# Side-chain swaps in a minibinder against archaeal inosine-5'-monophosphate dehydrogenase

The target was inosine-5'-monophosphate dehydrogenase from Archaea.

Target sequence: MSRKDFESSSILVKDIMTQAIISVPGETTVFQVAKMMEQGGIGAVLVKKDNNLKGIVTDRDYATKIVCNDLPSDTSVEKIMSTPLITINFDATISAAAERMTTKKIRKLGVTDNGKIIGLITSTDLVTQLSK

Starting binder sequence: GRPDLDELFEQFLEALESEERVPDVEDFRRRFRRLFERARREGEGMSPSELLAEFKFIIGKMADHDELSPELILAMVRLVEALRRAARAE

This is the structural model for those sequences.
């Protein structure tokens, strides 16, 4: 059995990212997004405007932004989204992803290939990979 | 390895001390401290490969909780990378 080269086997963002991302228009309500999260079993959606992904809304935002501020359920997600969407290149290392999350004080990054969002990577994805 | 593993252990423990939202975090703190003390023990110290395996097992149990701070995760990444380098050098 040939041994793998540890130095060339660094784990990249593309190796663990979620590729099936859900995006919604900015005028989509927080109620509609909550239904999508619950029905789809997902913790985040991306928010788009003019065919560009501009931000992200997470299930955590429901406690910290929506409920805490007593916002109505018909509030548009663009009013509470985290923007701009912070990203990392698909061929970056998971160490670089962890550094960016720390520096930007965020838990999720959009993943880009040539400027286009192709996926999402989360802090949970990193920990899960490190434990393998 | 190049980085002082003791220094990285302390940085990891420091990040873990700041965690407030992880359920049963005190149990995890005790587990990691016990592990690092075993790793430092003379004559019966763990190899880097053994330490890495034990470290991964404990963080795997933490991974069931999605409240880990980015600072803690960065400390995890740094320590895992250093342990992998040490394991290759043995």
């Amino acid at each position: 059995m040939s041994r793998k080269d540890f130095e060339s086997s660094s784990i990249l963002v593309k190796d663990i990212m979620t590729q099936a991302i859900i995006s919604v228009p900015g005028e989509t309500t927080v109620f509609q997004v909550a239904k999508m999260m619950e029905q789809g079993g997902i913790g985040a959606v991306l928010v788009k405007k003019d065919n560009n992904l501009k931000g992200i809304v997470t299930d955590r935002d429901y406690a910290t932004k929506i409920v805490c501020n007593d916002l109505p359920s018909d509030t548009s997600v663009e009013k509470i989204m985290s923007t701009p969407l912070i990203t990392i290149n698909f061929d970056a290392t998971i160490s670089a992803a962890a550094e960016r999350m720390t520096t930007k004080k965020i838990r999720k990054l959009g993943v880009t290939d040539n400027g286009k969002i192709i996926g999402l990577i989360t802090s949970t994805d990193l920990v899960t990979q490190l434990s393998k | 390895g190049r980085p002082d593993l003791d220094e990285l252990f302390e940085q990891f423990l420091e990040a873990l001390e700041s965690e407030e939202r992880v359920p049963d975090v005190e149990d995890f703190r005790r587990r990691f401290r016990r592990l690092f003390e075993r790793a430092r023990r003379e004559g019966e110290g763990m190899s880097p490969s053994e330490l890495l395996a034990e470290f991964k097992f404990i963080i795997g149990k933490m991974a069931d909780h999605d409240e880990l701070s980015p600072e803690l995760i960065l400390a995890m990444v740094r320590l895992v990378e250093a342990l992998r380098r040490a394991a290759r050098a043995e």

All structures, and the effect of every swap on binding, were computed predictions rather than measurements.

## 1. Ile73Trp

The first swap, Ile73Trp, changed a residue on the binder's helix 4 that rested against target Ser123, Leu126 and Val127. In this variant, the predicted bond with the target was weaker than in the parent sequence, here the starting design. No reliable placement of the binder emerged, so it was only a guess that the indole ring needed too much room.

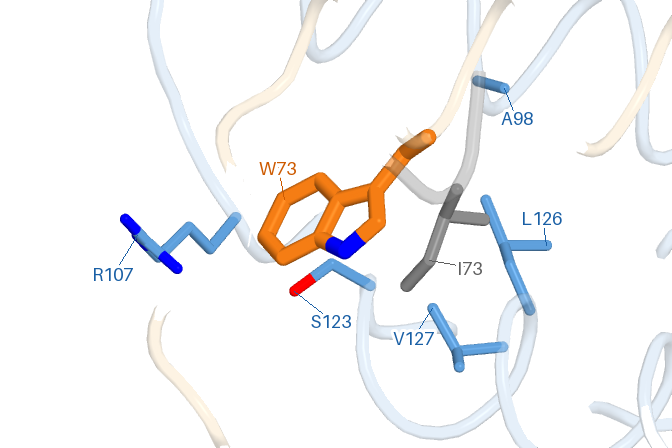
Ile73Trp, with the old side chain in gray, the new one in orange, and target residues including Ser123, Leu126 and Val127 in blue. These views use one predicted model apiece and draw its polar contacts as dashes; only those that persist from model to model count as bonds in the text.

## 2. Leu74Ile

Next door on helix 4, Leu74Ile replaced a leucine lying across target Ala98, Glu99 and Thr102. With this swap, the binder's modelled hold on the target loosened. The bound arrangement was too uncertain to read contacts from, though branching closer to the backbone may have spoiled the fit.

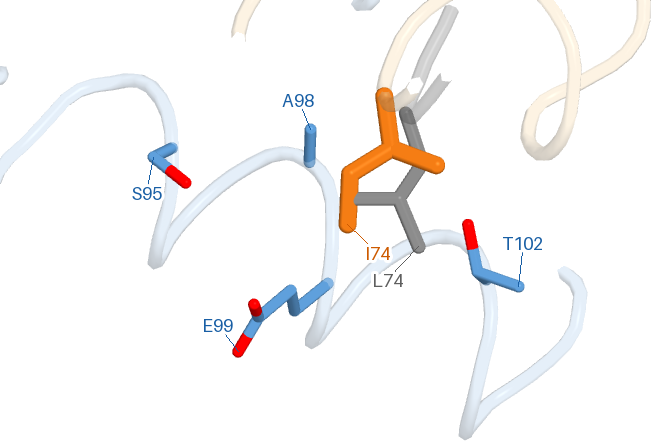
Leu74Ile beside target Ser95, Ala98, Glu99 and Thr102.

## 3. Lys56Met

Lys56Met altered a helix 3 lysine that leaned on target Ser131 and Lys132 and hydrogen-bonded to the latter's backbone. Predicted binding after the swap was weaker. The variant had no dependable docking geometry, but methionine's inability to donate that hydrogen bond offered a plausible reason.

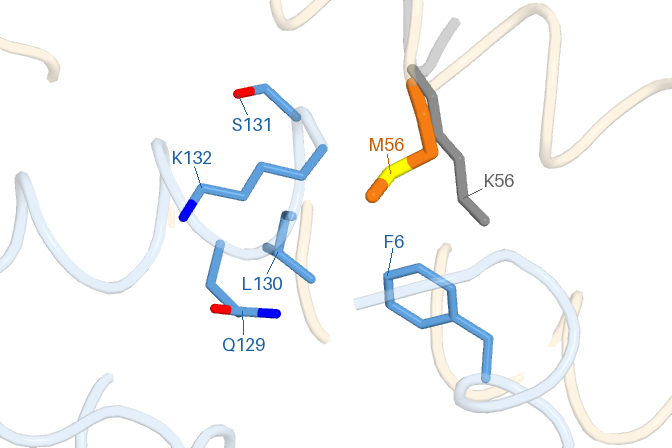
Lys56Met near target Leu130, Ser131 and Lys132.

## 4. Arg84Ala

Arg84Ala shortened an arginine, late in helix 4, that only grazed target Ile11. In terms of predicted binding, this was a large improvement, and the variant became the parent sequence. The alanine made no lasting contact, and binder Met76 lost its packing against target Val127, so the contacts did not explain the gain. Perhaps a long, charged side chain had been a burden near the target's N-terminal segment.

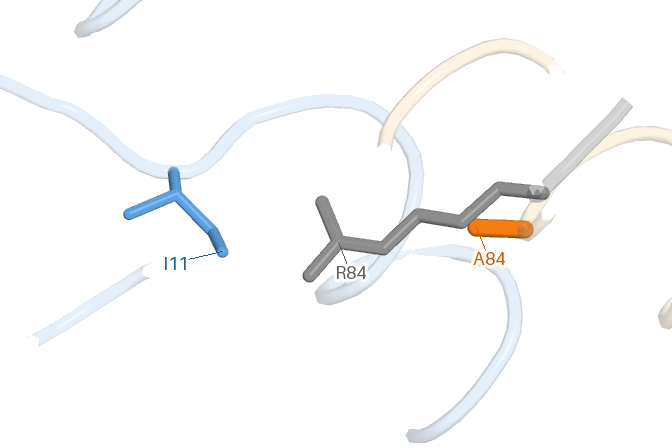
Arg84Ala and target Ile11.

## 5. Ile73His

Ile73His put a polar ring where the binder's isoleucine met target Ser123, Leu126 and Val127. Computed affinity for the target was sharply reduced, and the binder could not be placed with confidence. The largely aliphatic patch probably offered too little to repay histidine for the water it would have had to shed.

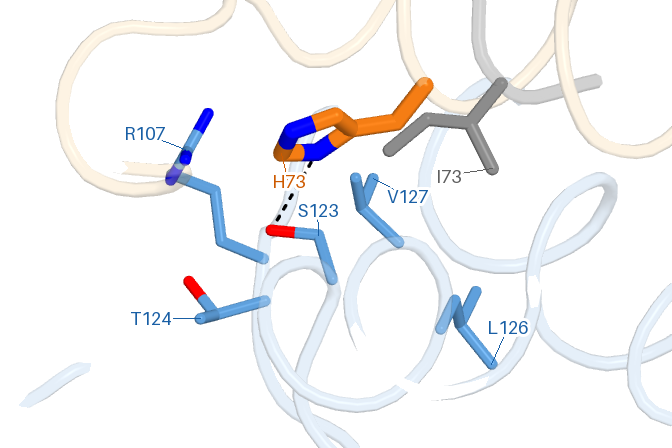
Ile73His among target Ser123, Thr124, Leu126 and Val127.

## 6. Arg21Tyr

Arg21Tyr changed a binder loop residue that had no persistent target contact in the parent sequence. In this variant, the predicted bond with the target was about as strong as before, and arginine was retained. Tyrosine found no regular partner either, consistent with a position that contributed little to the interface.

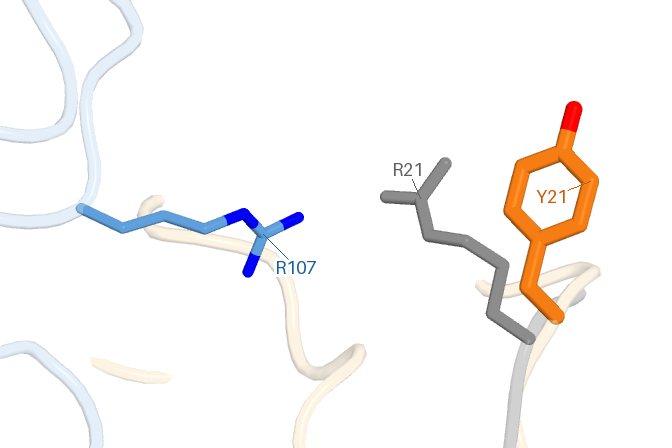
Arg21Tyr and target Arg107.

## 7. Ala75Leu

Ala75Leu enlarged a helix 4 residue that did not steadily touch the target. With this swap, the binder's modelled hold tightened, and Leu75 joined Ala84 in the parent sequence. The leucine made no steady target contact either. Any benefit was presumably indirect, perhaps through better packing within the binder.

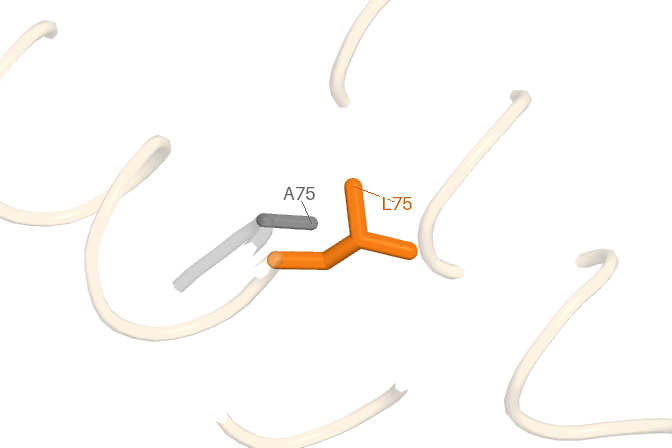
Ala75Leu, with no target residue near enough to be drawn.

## 8. Leu74Arg

Leu74Arg brought a positive charge to the binder position facing target Ala98, Glu99 and Thr102. Binding afterward was predicted to be weaker. The arginine still touched Glu99 and Thr102 and formed a salt bridge with Glu99, but it left Ala98, and binder Arg78 lost its own bridge to Glu99. The variant seemed to have traded one ion pair for another while giving up nonpolar packing.

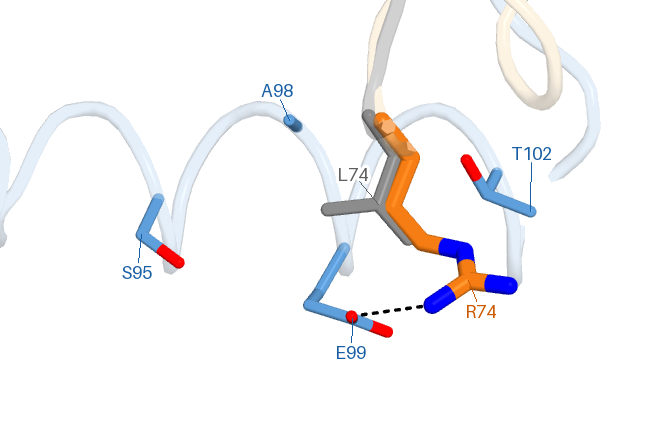
Leu74Arg facing target Ala98, Glu99 and Thr102.

## 9. Ile59Met

On helix 3, Ile59Met replaced an isoleucine seated against target Leu130 and Ser131. For predicted binding, this was a large step backward from the parent sequence. Methionine reached Leu130 but no longer Ser131, suggesting that a flexible, unbranched chain covered the end of this target helix less well than compact isoleucine.

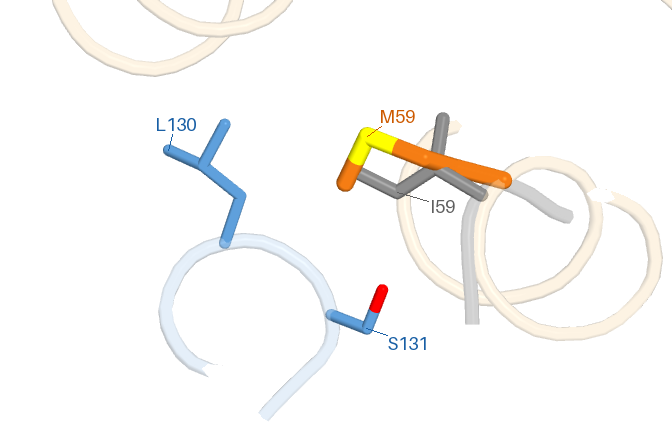
Ile59Met next to target Leu130 and Ser131.

## 10. Glu81Ala

Glu81Ala removed a helix 4 carboxylate that sat near the like charge of target Glu7. Expected affinity after the swap was reduced. The alanine had no stable partner on the target. Relieving repulsion should have helped, so these contacts left the result unexplained.

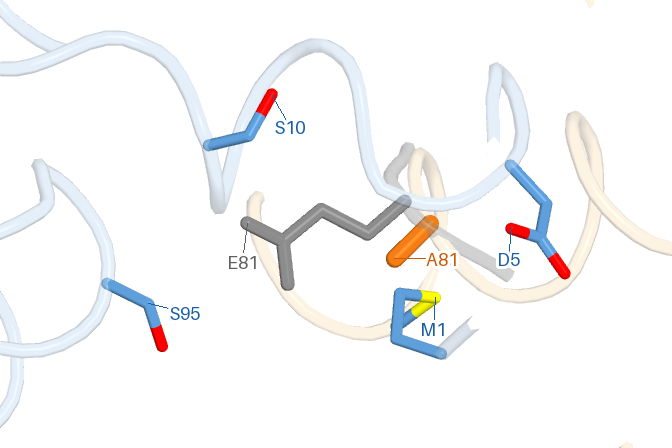
Glu81Ala with target Met1, Asp5, Ser10 and Ser95.

## 11. Ile73Val

Ile73Val trimmed one carbon from the binder side chain lodged against target Ser123, Leu126 and Val127. In this variant, the predicted bond with the target was stronger, and Val73 was carried into the parent sequence. Valine kept the same neighbors, while binder Asp66 gained a hydrogen bond to target Thr124 and binder Arg78 lost its salt bridge to target Glu99. The smaller side chain may have let the adjoining binder loop settle more comfortably against the target.

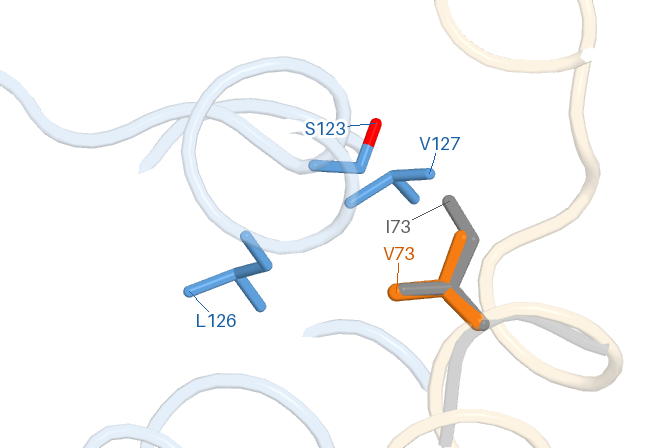
Ile73Val against target Ser123, Leu126 and Val127.

## 12. Leu74Ala

Leu74Ala cut back the binder leucine that spanned target Ala98, Glu99 and Thr102. With this swap, the computed hold on the target loosened. Alanine touched only Ala98, and its methyl group was probably too short to bury the surface that leucine had covered.

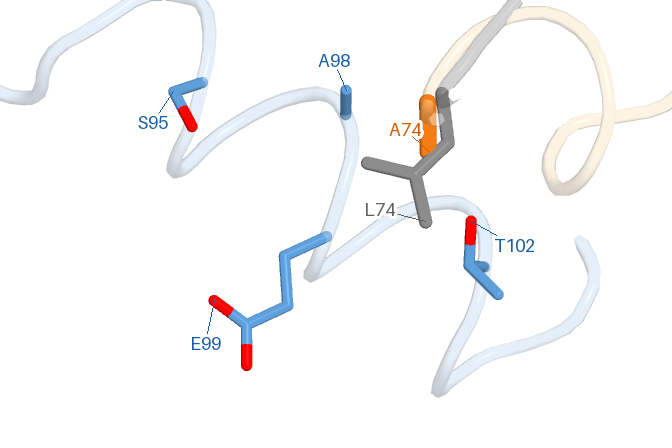
Leu74Ala opposite target Ala98, Glu99 and Thr102.

## 13. Ala84Val

Ala84Val added bulk where the binder's alanine just brushed target Phe6. Predicted binding afterward was about the same, so alanine stayed. Valine had no consistent contact; elsewhere, binder Arg88 came to rest on target Asp5, and binder Glu71 parted from target Thr102. Either small, uncharged residue appeared acceptable at this edge of the interface.

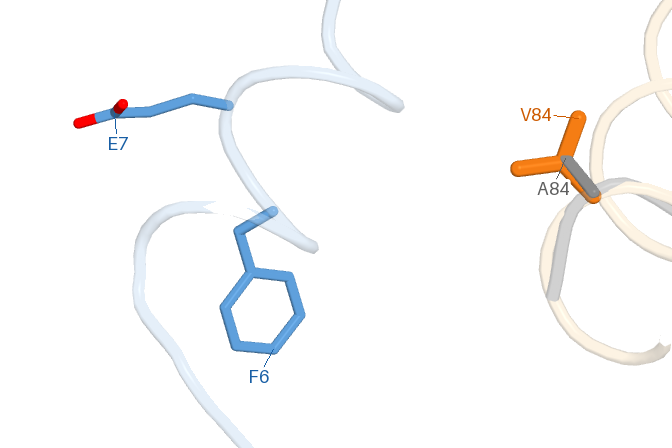
Ala84Val near target Phe6 and Glu7.

## 14. Lys56Leu

Lys56Leu replaced the binder lysine that lay against target Ser131 and hydrogen-bonded to the backbone of target Lys132. In terms of modelled binding, it was a major setback from the parent sequence. Leucine only skimmed target Met1 and Leu130, and binder Ile59 lost touch with Ser131. Binder Arg78 regained its bridge to target Glu99 and binder Glu81 met target Phe6, without making up the difference. As with methionine, the missing amine was a likely cause.

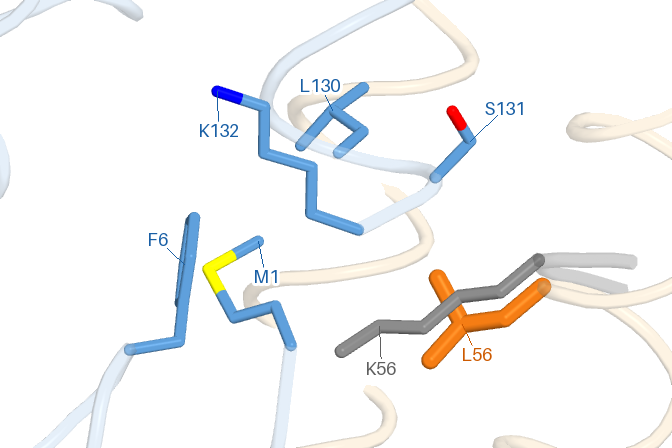
Lys56Leu with target Met1, Leu130, Ser131 and Lys132.

## 15. Glu81Lys

Glu81Lys reversed the charge of a binder glutamate that by now hydrogen-bonded to target Ser8 and the backbone of Ser9. Predicted affinity was essentially unchanged, and the parent sequence kept glutamate. Lysine made only glancing contact with target Ser95, so neither those hydrogen bonds nor the negative charge looked essential. A long polar side chain may have been enough, although alanine had been tested in an earlier parent sequence.

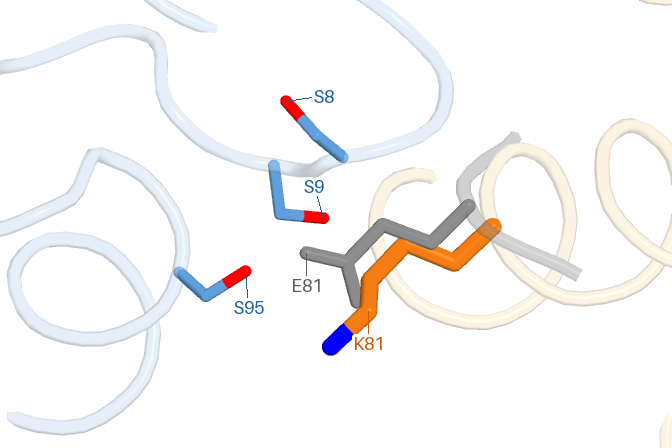
Glu81Lys beside target Ser8, Ser9 and Ser95.

## 16. Val77Ala

Val77Ala shrank a helix 4 valine that touched both target Ser95 and Leu130. In this variant, the computed bond with the target was weaker than in the parent sequence. Alanine kept Leu130 but lost Ser95, apparently lacking the bulk to span the two target helices.

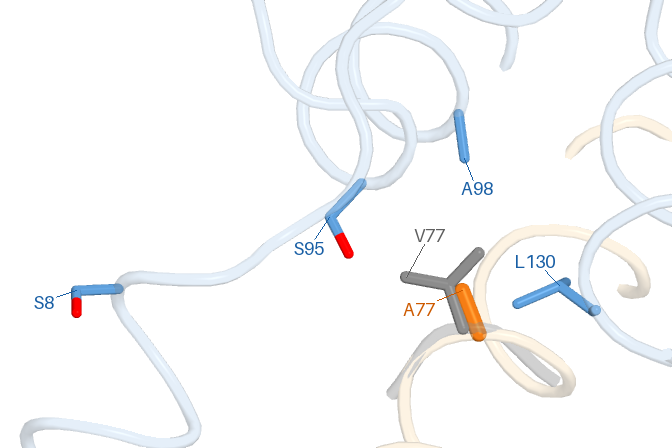
Val77Ala with target Ser95, Ala98 and Leu130.

## 17. Val73Pro

Val73Pro placed a proline early in helix 4, where valine nestled against target Ser123, Leu126 and Val127. With this swap, the binder's predicted hold loosened. Proline retained only Val127, which binder Leu68 no longer touched, while binder Pro70 picked up target Lys105. Proline's ring and missing amide hydrogen may have shifted the start of the helix and the preceding loop.

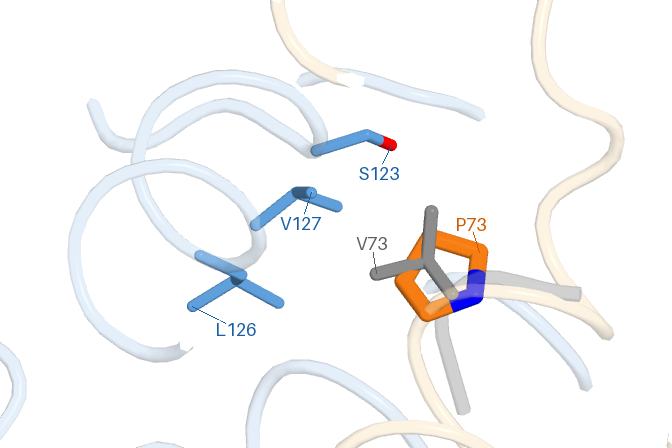
Val73Pro alongside target Ser123, Leu126 and Val127.

## The final design and what the target wanted

The best design combined Arg84Ala, Ala75Leu and Ile73Val. It had a confidently modelled interface and was predicted to bind far better than the starting design.

Final binder sequence: GRPDLDELFEQFLEALESEERVPDVEDFRRRFRRLFERARREGEGMSPSELLAEFKFIIGKMADHDELSPELVLLMVRLVEALARAARAE

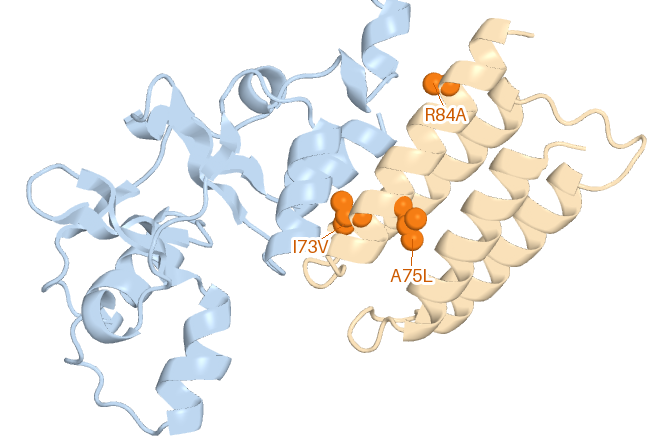
The whole final complex, with the target in pale blue, the binder in pale orange, and side chains that differ from the start as orange spheres.

The predictions favored closely fitted aliphatic side chains against the target's helical stretches from Ser95 to Thr102 and from Ser123 to Ser131. On the binder, that meant isoleucine at 59, valine at 73, leucine at 74 and valine at 77. Binder Ala63, Leu68, Pro70, Met76 and Val80 extended this surface but were never varied.

Around that core, the predictions favored binder Lys56, which could donate a hydrogen bond to the target's backbone. Binder Asp66 and Glu67 supplied untested polar links to target Thr124 and Arg60, respectively. At the binder's periphery, the preferences were for a small, uncharged residue at 84, leucine at 75, and apparently a long polar residue of either charge at 81.

The choices to avoid in the binder, by these predictions, were aromatic rings or proline at 73, a shortened, beta-branched or positively charged residue at 74, methionine at 59, alanine at 77 or 81, a nonpolar replacement at 56, and arginine at 84.